# Shaping a nanobody for a DUF4258 protein

The target is a DUF4258 domain-containing protein from Pseudomonadota-unrelated bacteria of the family Pseudonocardiaceae, possibly just one domain of it.

Target sequence: MQVIYSGHAKRRMRQRGITDSDVRACLGNPQLRIVSGESTVYQGGVGSRTLKVMVASDRDTDAMKFVITTVWRGDDDDD

Starting nanobody: QVQLVESGGGLVQPGGSLRLSCAASGSLSGLKHMGWYRQAPGEQRESVASMSDSGTTKYADSVKGRFTISRDNAKNTVALQMNSLKPEDTAVYYCHAFLIRSGDPFFYWGQGTQVTVSS

The predicted pose of the binder on its target:
């Protein structure tokens, strides 16, 4: 499975300490999948934490995911 | 914080009708859609119907033509009209809101309302 990141996603990952491995763990075994128009959000466990990964719905296939942004659950503010 | 409160669930005979309502309180800034999910015992929660902030609706194939989602003028309340109910529609129905704020996704869920279609 190919995972491609937007520039925004890369910045958020750096800021939030989220790695490609964390994103792949969430996408590979999601607890919840929410489709909202052009965006699809996956939520899944990564170690003891829970990650939300938002992908472009039109670039979300078994072979490829395009990640728009990602955030830890409970880290919704940018403090 | 957003709080969602469902109402209108109950027991109904096959072929009957129910109307669910969901009232949202708190700030809905960044709202992308509101709608309804359902979960039967031992199953995963599934989407039933949703309405986007622009008014676009979507329905699960199993409910098309029988269920209608609508929104009040204030856009803080959504309703689900359920007609021609079948035993397979039996589930807990959850109101759901999806918001994007500062580029991040937020999910809110109601506590659920039981719908039972008894043959």

The target's site spans strands that mix hydrophobic residues (L32, I34, V35, V41, M54, V71) with polar S36, Q43 and K52. Helical R12 and R16 supply positive charge, while D75 to D79 form an acidic tail. The nanobody engages mainly through its CDR3 loop.

All structures and binding outcomes here are computed predictions, not assay measurements. Each design modifies the parent sequence, meaning the best so far. Numbering runs sequentially along each chain, without an antibody scheme.

## Design 1: F98L/D104P/F106L

The F98L/D104P/F106L variant's predicted affinity is seemingly far lower than that of the starting nanobody. Originally, binder F98 rests on target S36 and V41, D104 pairs with target R16, and F106 lies against target D76. The variant gives up two rings and a charge, and yields no reliable pose to show which matters.

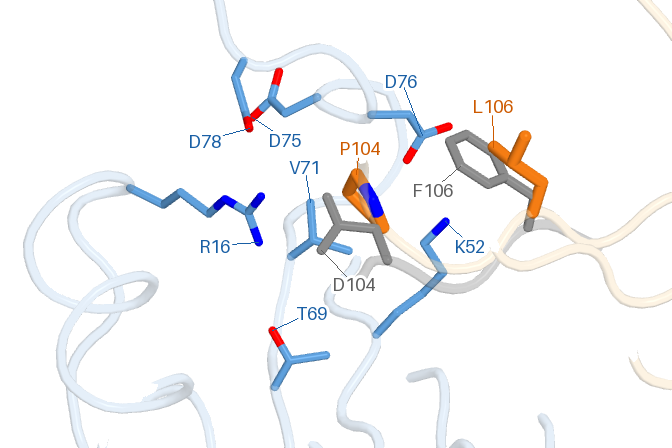
D104P and F106L overlaid on the earlier pose, with old side chains gray, new ones orange and target residues, including R16 and D76, blue. These views use one predicted model apiece and draw its polar contacts as dashes; only those that persist from model to model count as bonds in the text.

## Design 2: I100N/D104S

With I100N/D104S, the nanobody may well bind far less avidly, the prediction suggests. Polar asparagine replaces the isoleucine touching target M54, and serine cannot form the salt bridge to target R16. Either could hurt, but the variant's placement is uncertain.

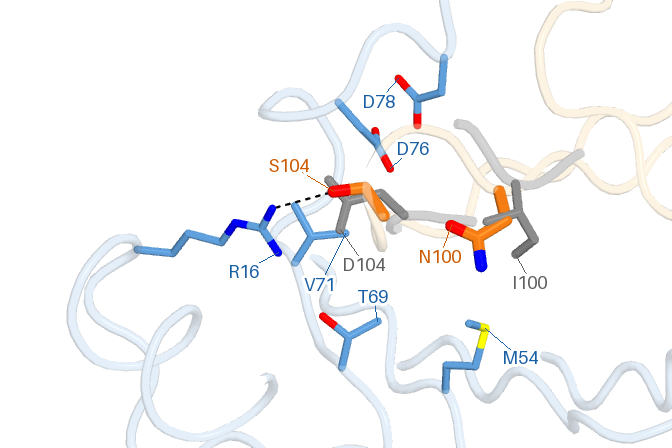
D104S and I100N, with target R16 and M54.

## Design 3: F98L/S102E/D104G

F98L/S102E/D104G leads to a large predicted affinity loss. In the parent sequence, the backbone of S102 hydrogen-bonds to target R12. An acid here might seem to suit that arginine, but it does not rescue a variant lacking the D104 salt bridge. No trustworthy pose emerges.

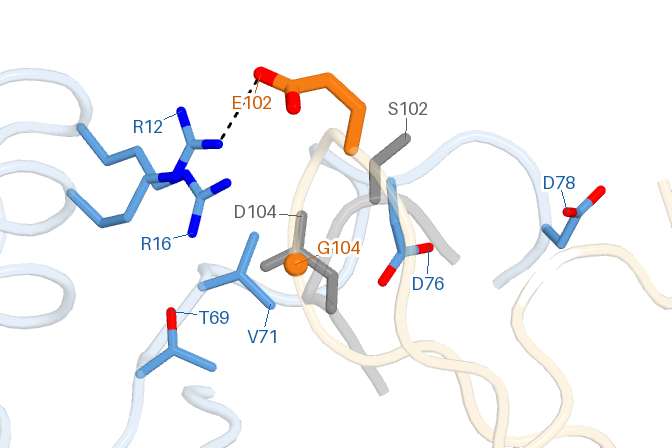
D104G and S102E, with target R12 and R16.

## Design 4: K58M/H96N/I100V

Predicted binding with K58M/H96N/I100V holds about level, and the parent sequence stays. Binder position 58 makes no steady contact before or after. The smaller N96 and V100 only graze target I34 and M54, where their predecessors pack, suggesting that those contacts have some slack.

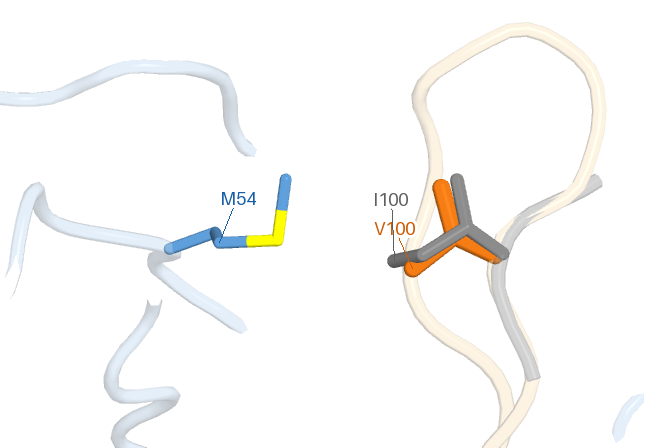
I100V, with target M54.

## Design 5: K58R/Y108K

The K58R/Y108K variant's modelled affinity appears higher than that of the parent sequence. Binder Y108 has no stable partner, whereas K108 hydrogen-bonds to the backbone of target D76, and its charge plausibly suits the acidic tail. The backbone of binder F107 also gains bonds to target D77 and D78, while R58 just brushes target V35. Both substitutions carry forward.

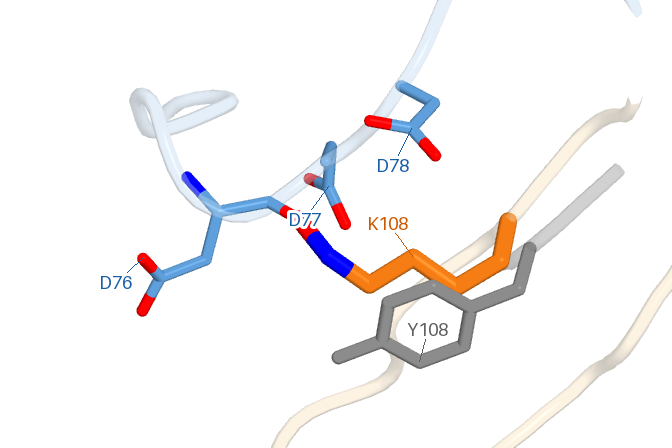
Y108K, with target D76, D77 and D78.

## Design 6: D104G/F106L/F107D

With D104G/F106L/F107D, the nanobody is expected to bind far less avidly. Binder L106 still touches target D76, but G104 loses target R16 and V71, and the pose shifts. Binder D107 gains a hydrogen bond to target Q43 and a salt bridge to K52, while giving up the ring's packing on I34 and V41. The new polar contacts apparently cannot repay the losses.

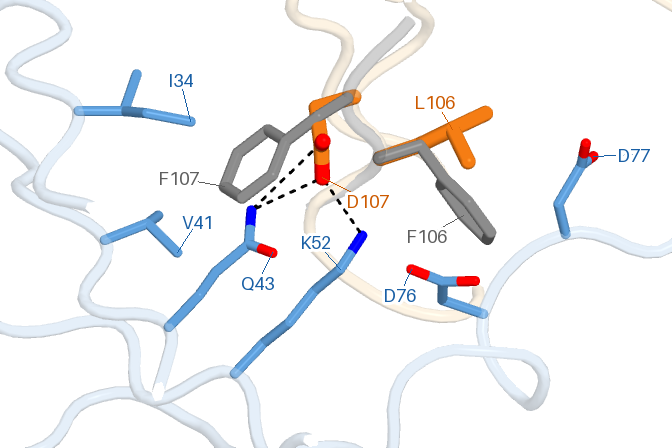
F107D and F106L, with target I34, V41, Q43, K52 and D76.

## Design 7: H33Q/F98L/F107L

H33Q/F98L/F107L brings a predicted affinity gain. In CDR1, Q33 keeps histidine's hydrogen bond to target S36 and adds one to the V35 backbone. Binder L98 still covers target V41, and L107 covers target I34 and Q43, so neither position seems to require a ring. The extra bond may help, though its effect is not isolated. All three substitutions are kept.

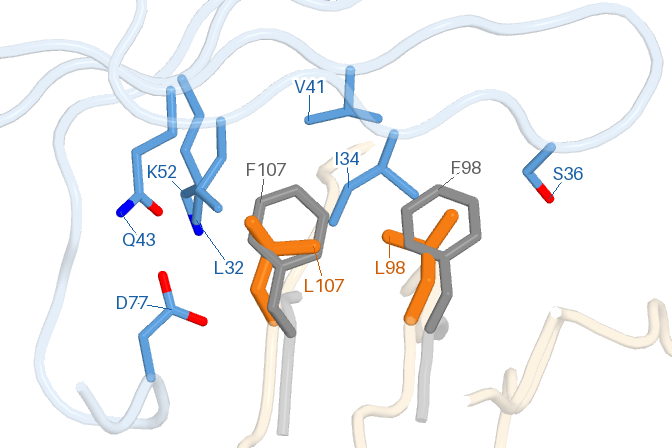
F107L and F98L, with target I34, S36, V41 and Q43.

## Design 8: R58N/L98V/L107R

Computed binding with R58N/L98V/L107R worsens sharply. In the parent sequence, R58 leans on target V35 and L98 on target V41. Both get shorter, while position 107 takes on a charge where leucine meets the target's hydrophobic I34. Poorer packing is plausible, but there is no dependable pose to check.

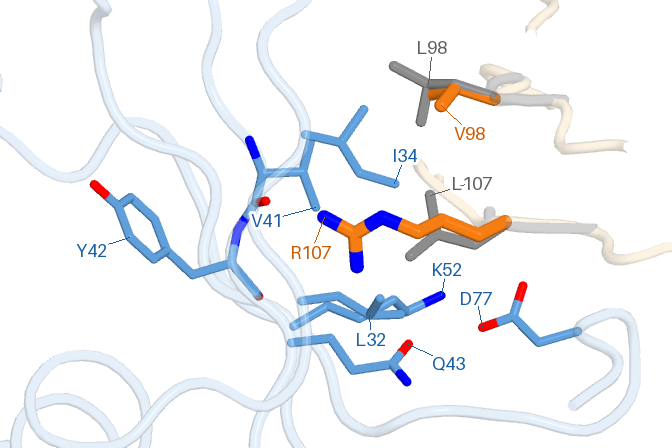
L107R and L98V overlaid on the earlier pose, with target I34, V41 and Q43.

## Design 9: H96V/D104W/P105F

The H96V/D104W/P105F variant's predicted affinity looks far lower than that of the parent sequence. The nanobody docks differently: V96 loses target I34, W104 leaves target R16 for a patch including W72 and R73, and F105 lies on target I34 and V41. The bulky rings find partners, but perhaps cannot fit the original arrangement.

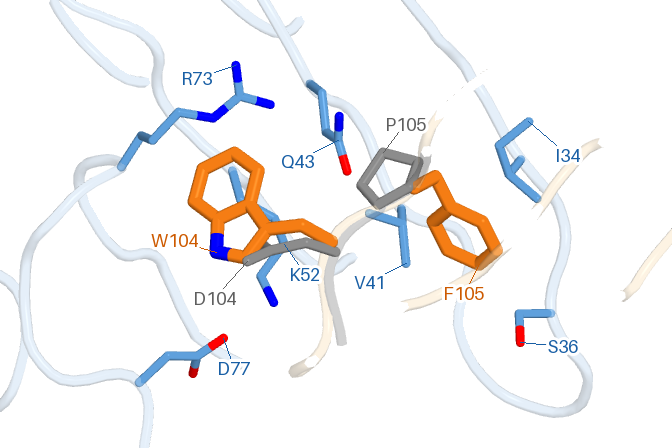
P105F and D104W, with the old binder overlaid on the new pose beside target I34, V41 and R73.

## Design 10: H96F/D104V/F106Q

With H96F/D104V/F106Q, the modelled nanobody may well bind much less avidly. Binder F96 retains target I34, and Q106 trades packing on the tail for a hydrogen bond to the target D76 backbone. V104 cannot pair with target R16, and binder Q33 loses target S36. Those missing polar links may explain the drop.

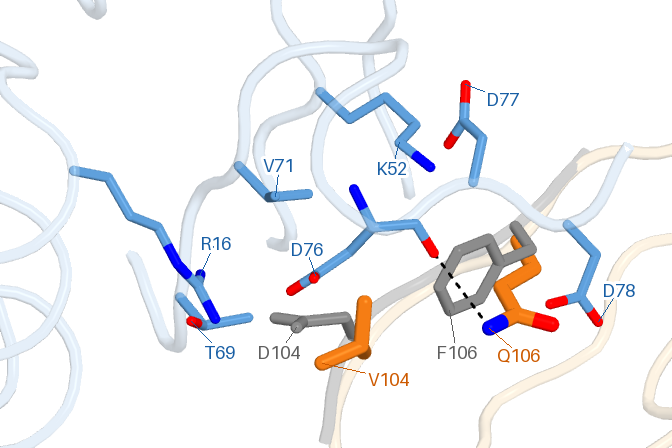
F106Q and D104V, with target R16, V71 and D76.

## Design 11: L98F/P105Y/F106Y

L98F/P105Y/F106Y gives a large loss in predicted affinity. Each new ring adds contacts: F98 with target S36, Y105 with target Y42, V53 and M54, and Y106 with target D78. However, binder positions 104 and 105 leave target V71, and K108 loses its bond to target D76. Proline's compact, rigid shape may matter more than added surface.

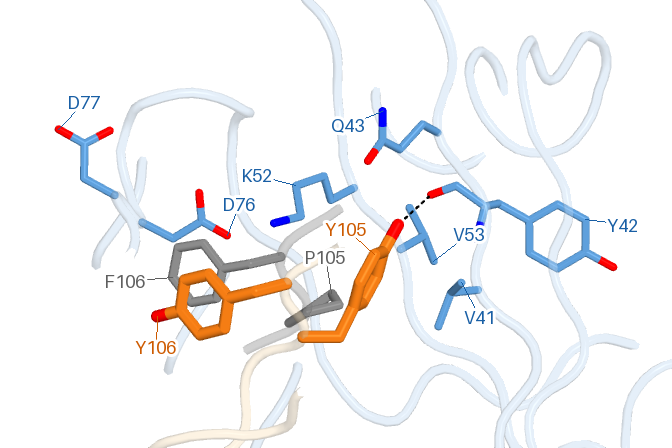
P105Y and F106Y, with target Y42, K52, V53 and D76.

## Design 12: P105N/L107Y/K108D

Predicted binding with P105N/L107Y/K108D worsens greatly. The nanobody loses the proline seated on target V41, K52 and V71, enlarges the residue facing target I34, and swaps its tail-binding lysine for an acid. Repulsion from the tail is a reasonable suspect, although the pose is unresolved.

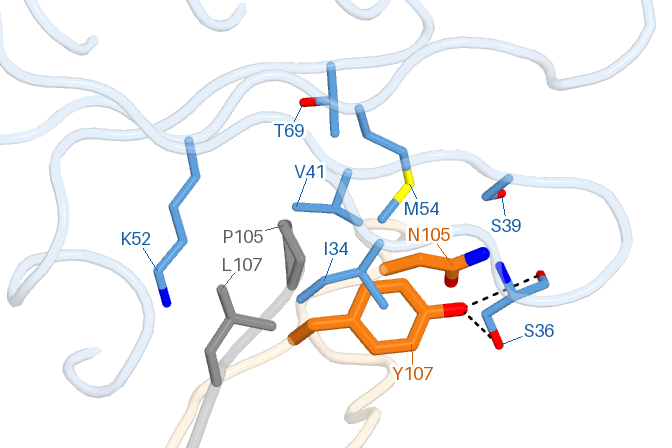
L107Y and P105N, with target I34, V41 and K52.

## Design 13: S29F/M34I/F106Y

Seemingly, the S29F/M34I/F106Y variant's computed affinity is higher than that of the parent sequence. Binder positions 29 and 34, in CDR1, make no lasting target contact before or after. Y106 keeps target D76 but loses D77, and binder Q33 drops its hydrogen bond to target S36. The contacts do not explain the gain. All three substitutions carry forward.

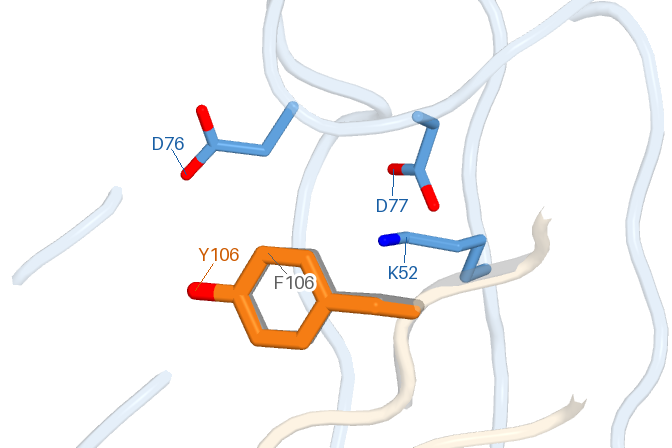
F106Y, with target K52, D76 and D77.

## Design 14: Q33E/S102K

With Q33E/S102K, the nanobody is predicted to bind far less avidly. Glutamate lacks glutamine's hydrogen-bond donor, which may be why the bond to the target V35 backbone disappears. Binder K102, like the serine before it, only skims target R12, but now brings a like charge near it. The pose also shifts.

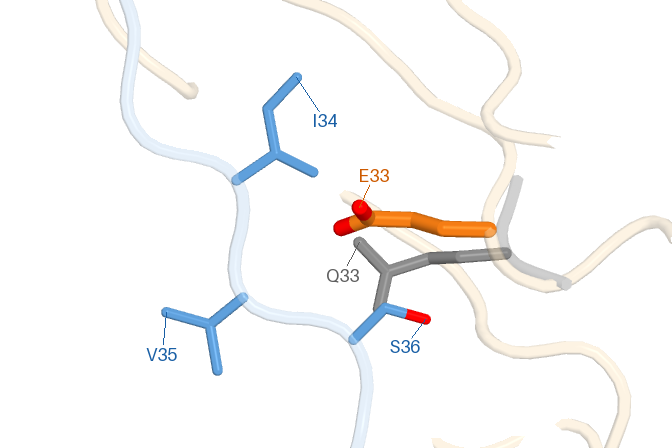
Q33E, with target I34, V35 and S36.

## Design 15: G103A/K108D

G103A/K108D produces a steep predicted affinity loss. Binder G103 lightly touches target M54 and T69, and an added methyl might strain the loop. D108 replaces the lysine bonded to target D76 with a charge the tail should repel. With no reliable pose, both explanations remain tentative.

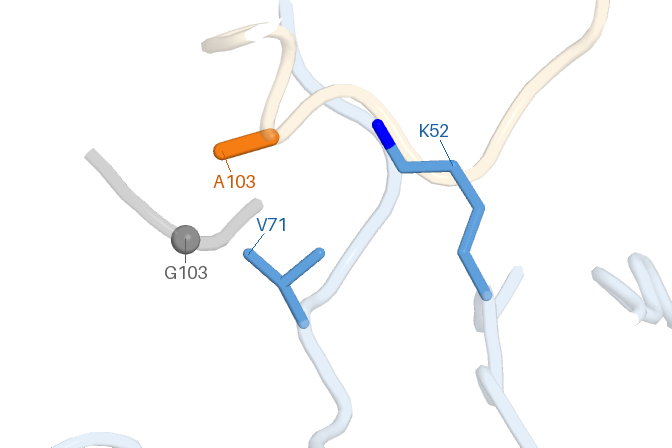
G103A overlaid on the earlier pose, with target K52 and V71.

## Design 16: Q33S/L107F/K108Y

Modelled binding with Q33S/L107F/K108Y worsens markedly. Binder F107 extends its packing to target L32 and V41, and Y108 rests on target D78, but both positions lose their hydrogen bonds to the tail. The short S33 no longer bonds to target V35. Broader packing seems a poor exchange for these bonds.

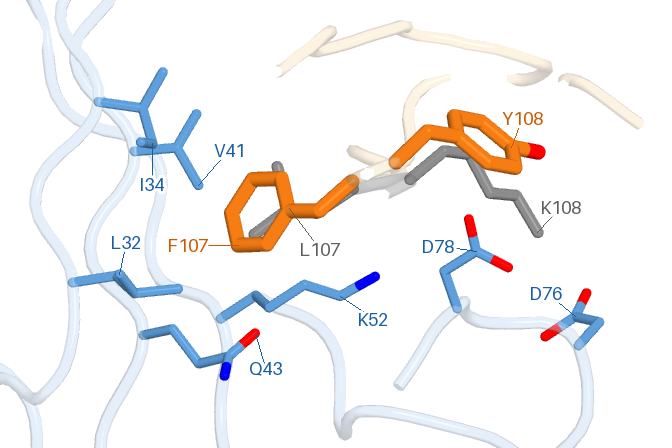
L107F and K108Y, with target L32, V41, D76 and D78.

## Design 17: D104N/P105V/L107N

The D104N/P105V/L107N variant's expected affinity is far below that of the parent sequence. It neutralizes the partner of target R16, removes proline's backbone constraint, and puts an amide where leucine covers target I34. Any of these could contribute, and the complex cannot be modelled with confidence.

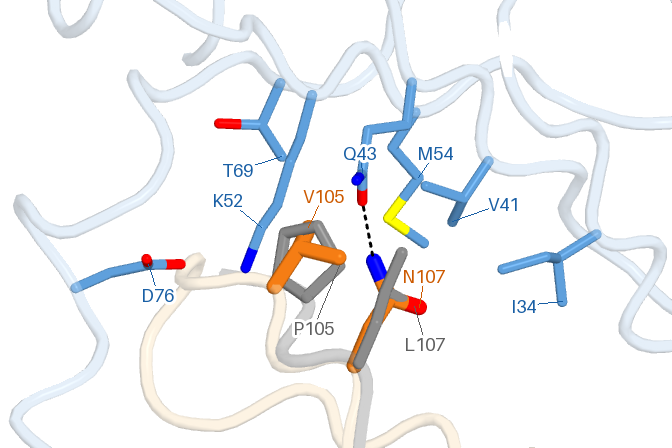
P105V and L107N, with target I34, V41, Q43 and K52.

## Design 18: D104T/Y106V

With D104T/Y106V, the prediction is that the nanobody may well bind much less avidly. Binder V106 still meets target D76 and adds D78, while hydrogen bonds along the tail rearrange. T104 preserves packing on target V71 but not the salt bridge to R16, which again suggests that the charge matters.

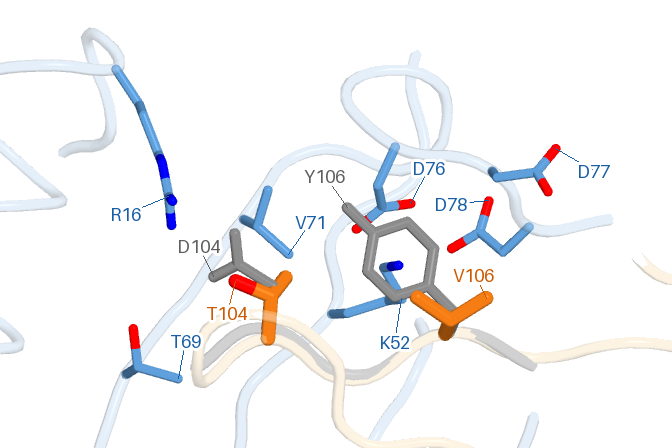
D104T and Y106V, with target R16, V71, D76 and D78.

## Design 19: I100T/Y106R

I100T/Y106R results in a predicted affinity loss. Binder T100 gives up a faint contact with target M54. R106 keeps tyrosine's packing on target D76, adding a bond to its backbone and a salt bridge to D77, but binder L107 loses its backbone bonds to the tail. Arginine may draw the tail out of a better arrangement.

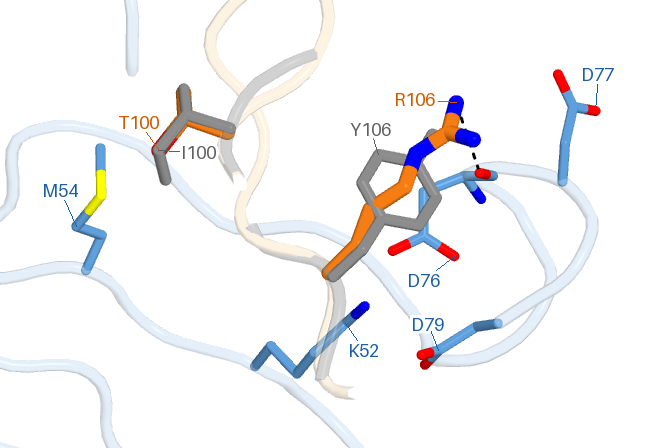
Y106R and I100T, with target M54, D76 and D77.

## What this target wants

The best overall is design 13, which carries S29F/H33Q/M34I/K58R/F98L/F106Y/F107L/Y108K. Its predicted binding is far better than that of the starting nanobody, and its interface is modelled with confidence.

Final sequence: QVQLVESGGGLVQPGGSLRLSCAASGSLFGLKQIGWYRQAPGEQRESVASMSDSGTTRYADSVKGRFTISRDNAKNTVALQMNSLKPEDTAVYYCHALLIRSGDPYLKWGQGTQVTVSS

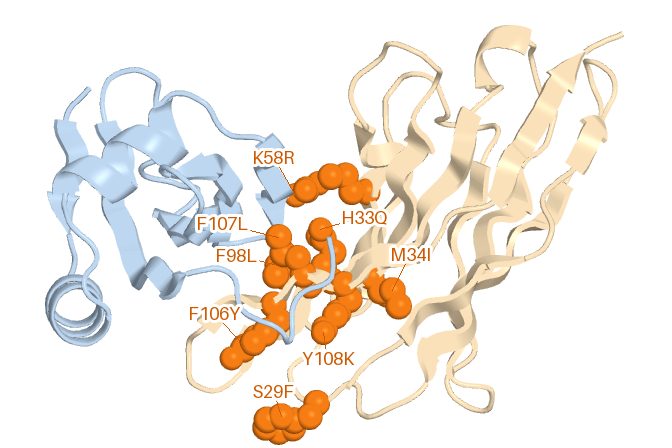
The final complex, with the target pale blue, the binder pale orange and side chains that differ from the start as orange spheres.

The predictions favor a CDR3 that matches both charged regions of the target: acidic D104 for target R16, and basic K108 for the tail. They also favor compact P105 on target V41, K52 and V71, an aromatic residue at 106 against target D76, and hydrophobic L98 and L107 over target V41 and I34, respectively. Binder Q33 offers a neutral amide to the target V35 backbone, while H96 and W109 cover target I34 and L32.

They disfavor replacing binder D104 or P105, placing an acid at 33 or 108, or making 107 charged or strongly polar. Since substitutions always come in groups, these preferences are inferences. Across the designs, extra contacts tend not to improve predicted binding when they displace existing salt bridges and backbone hydrogen bonds.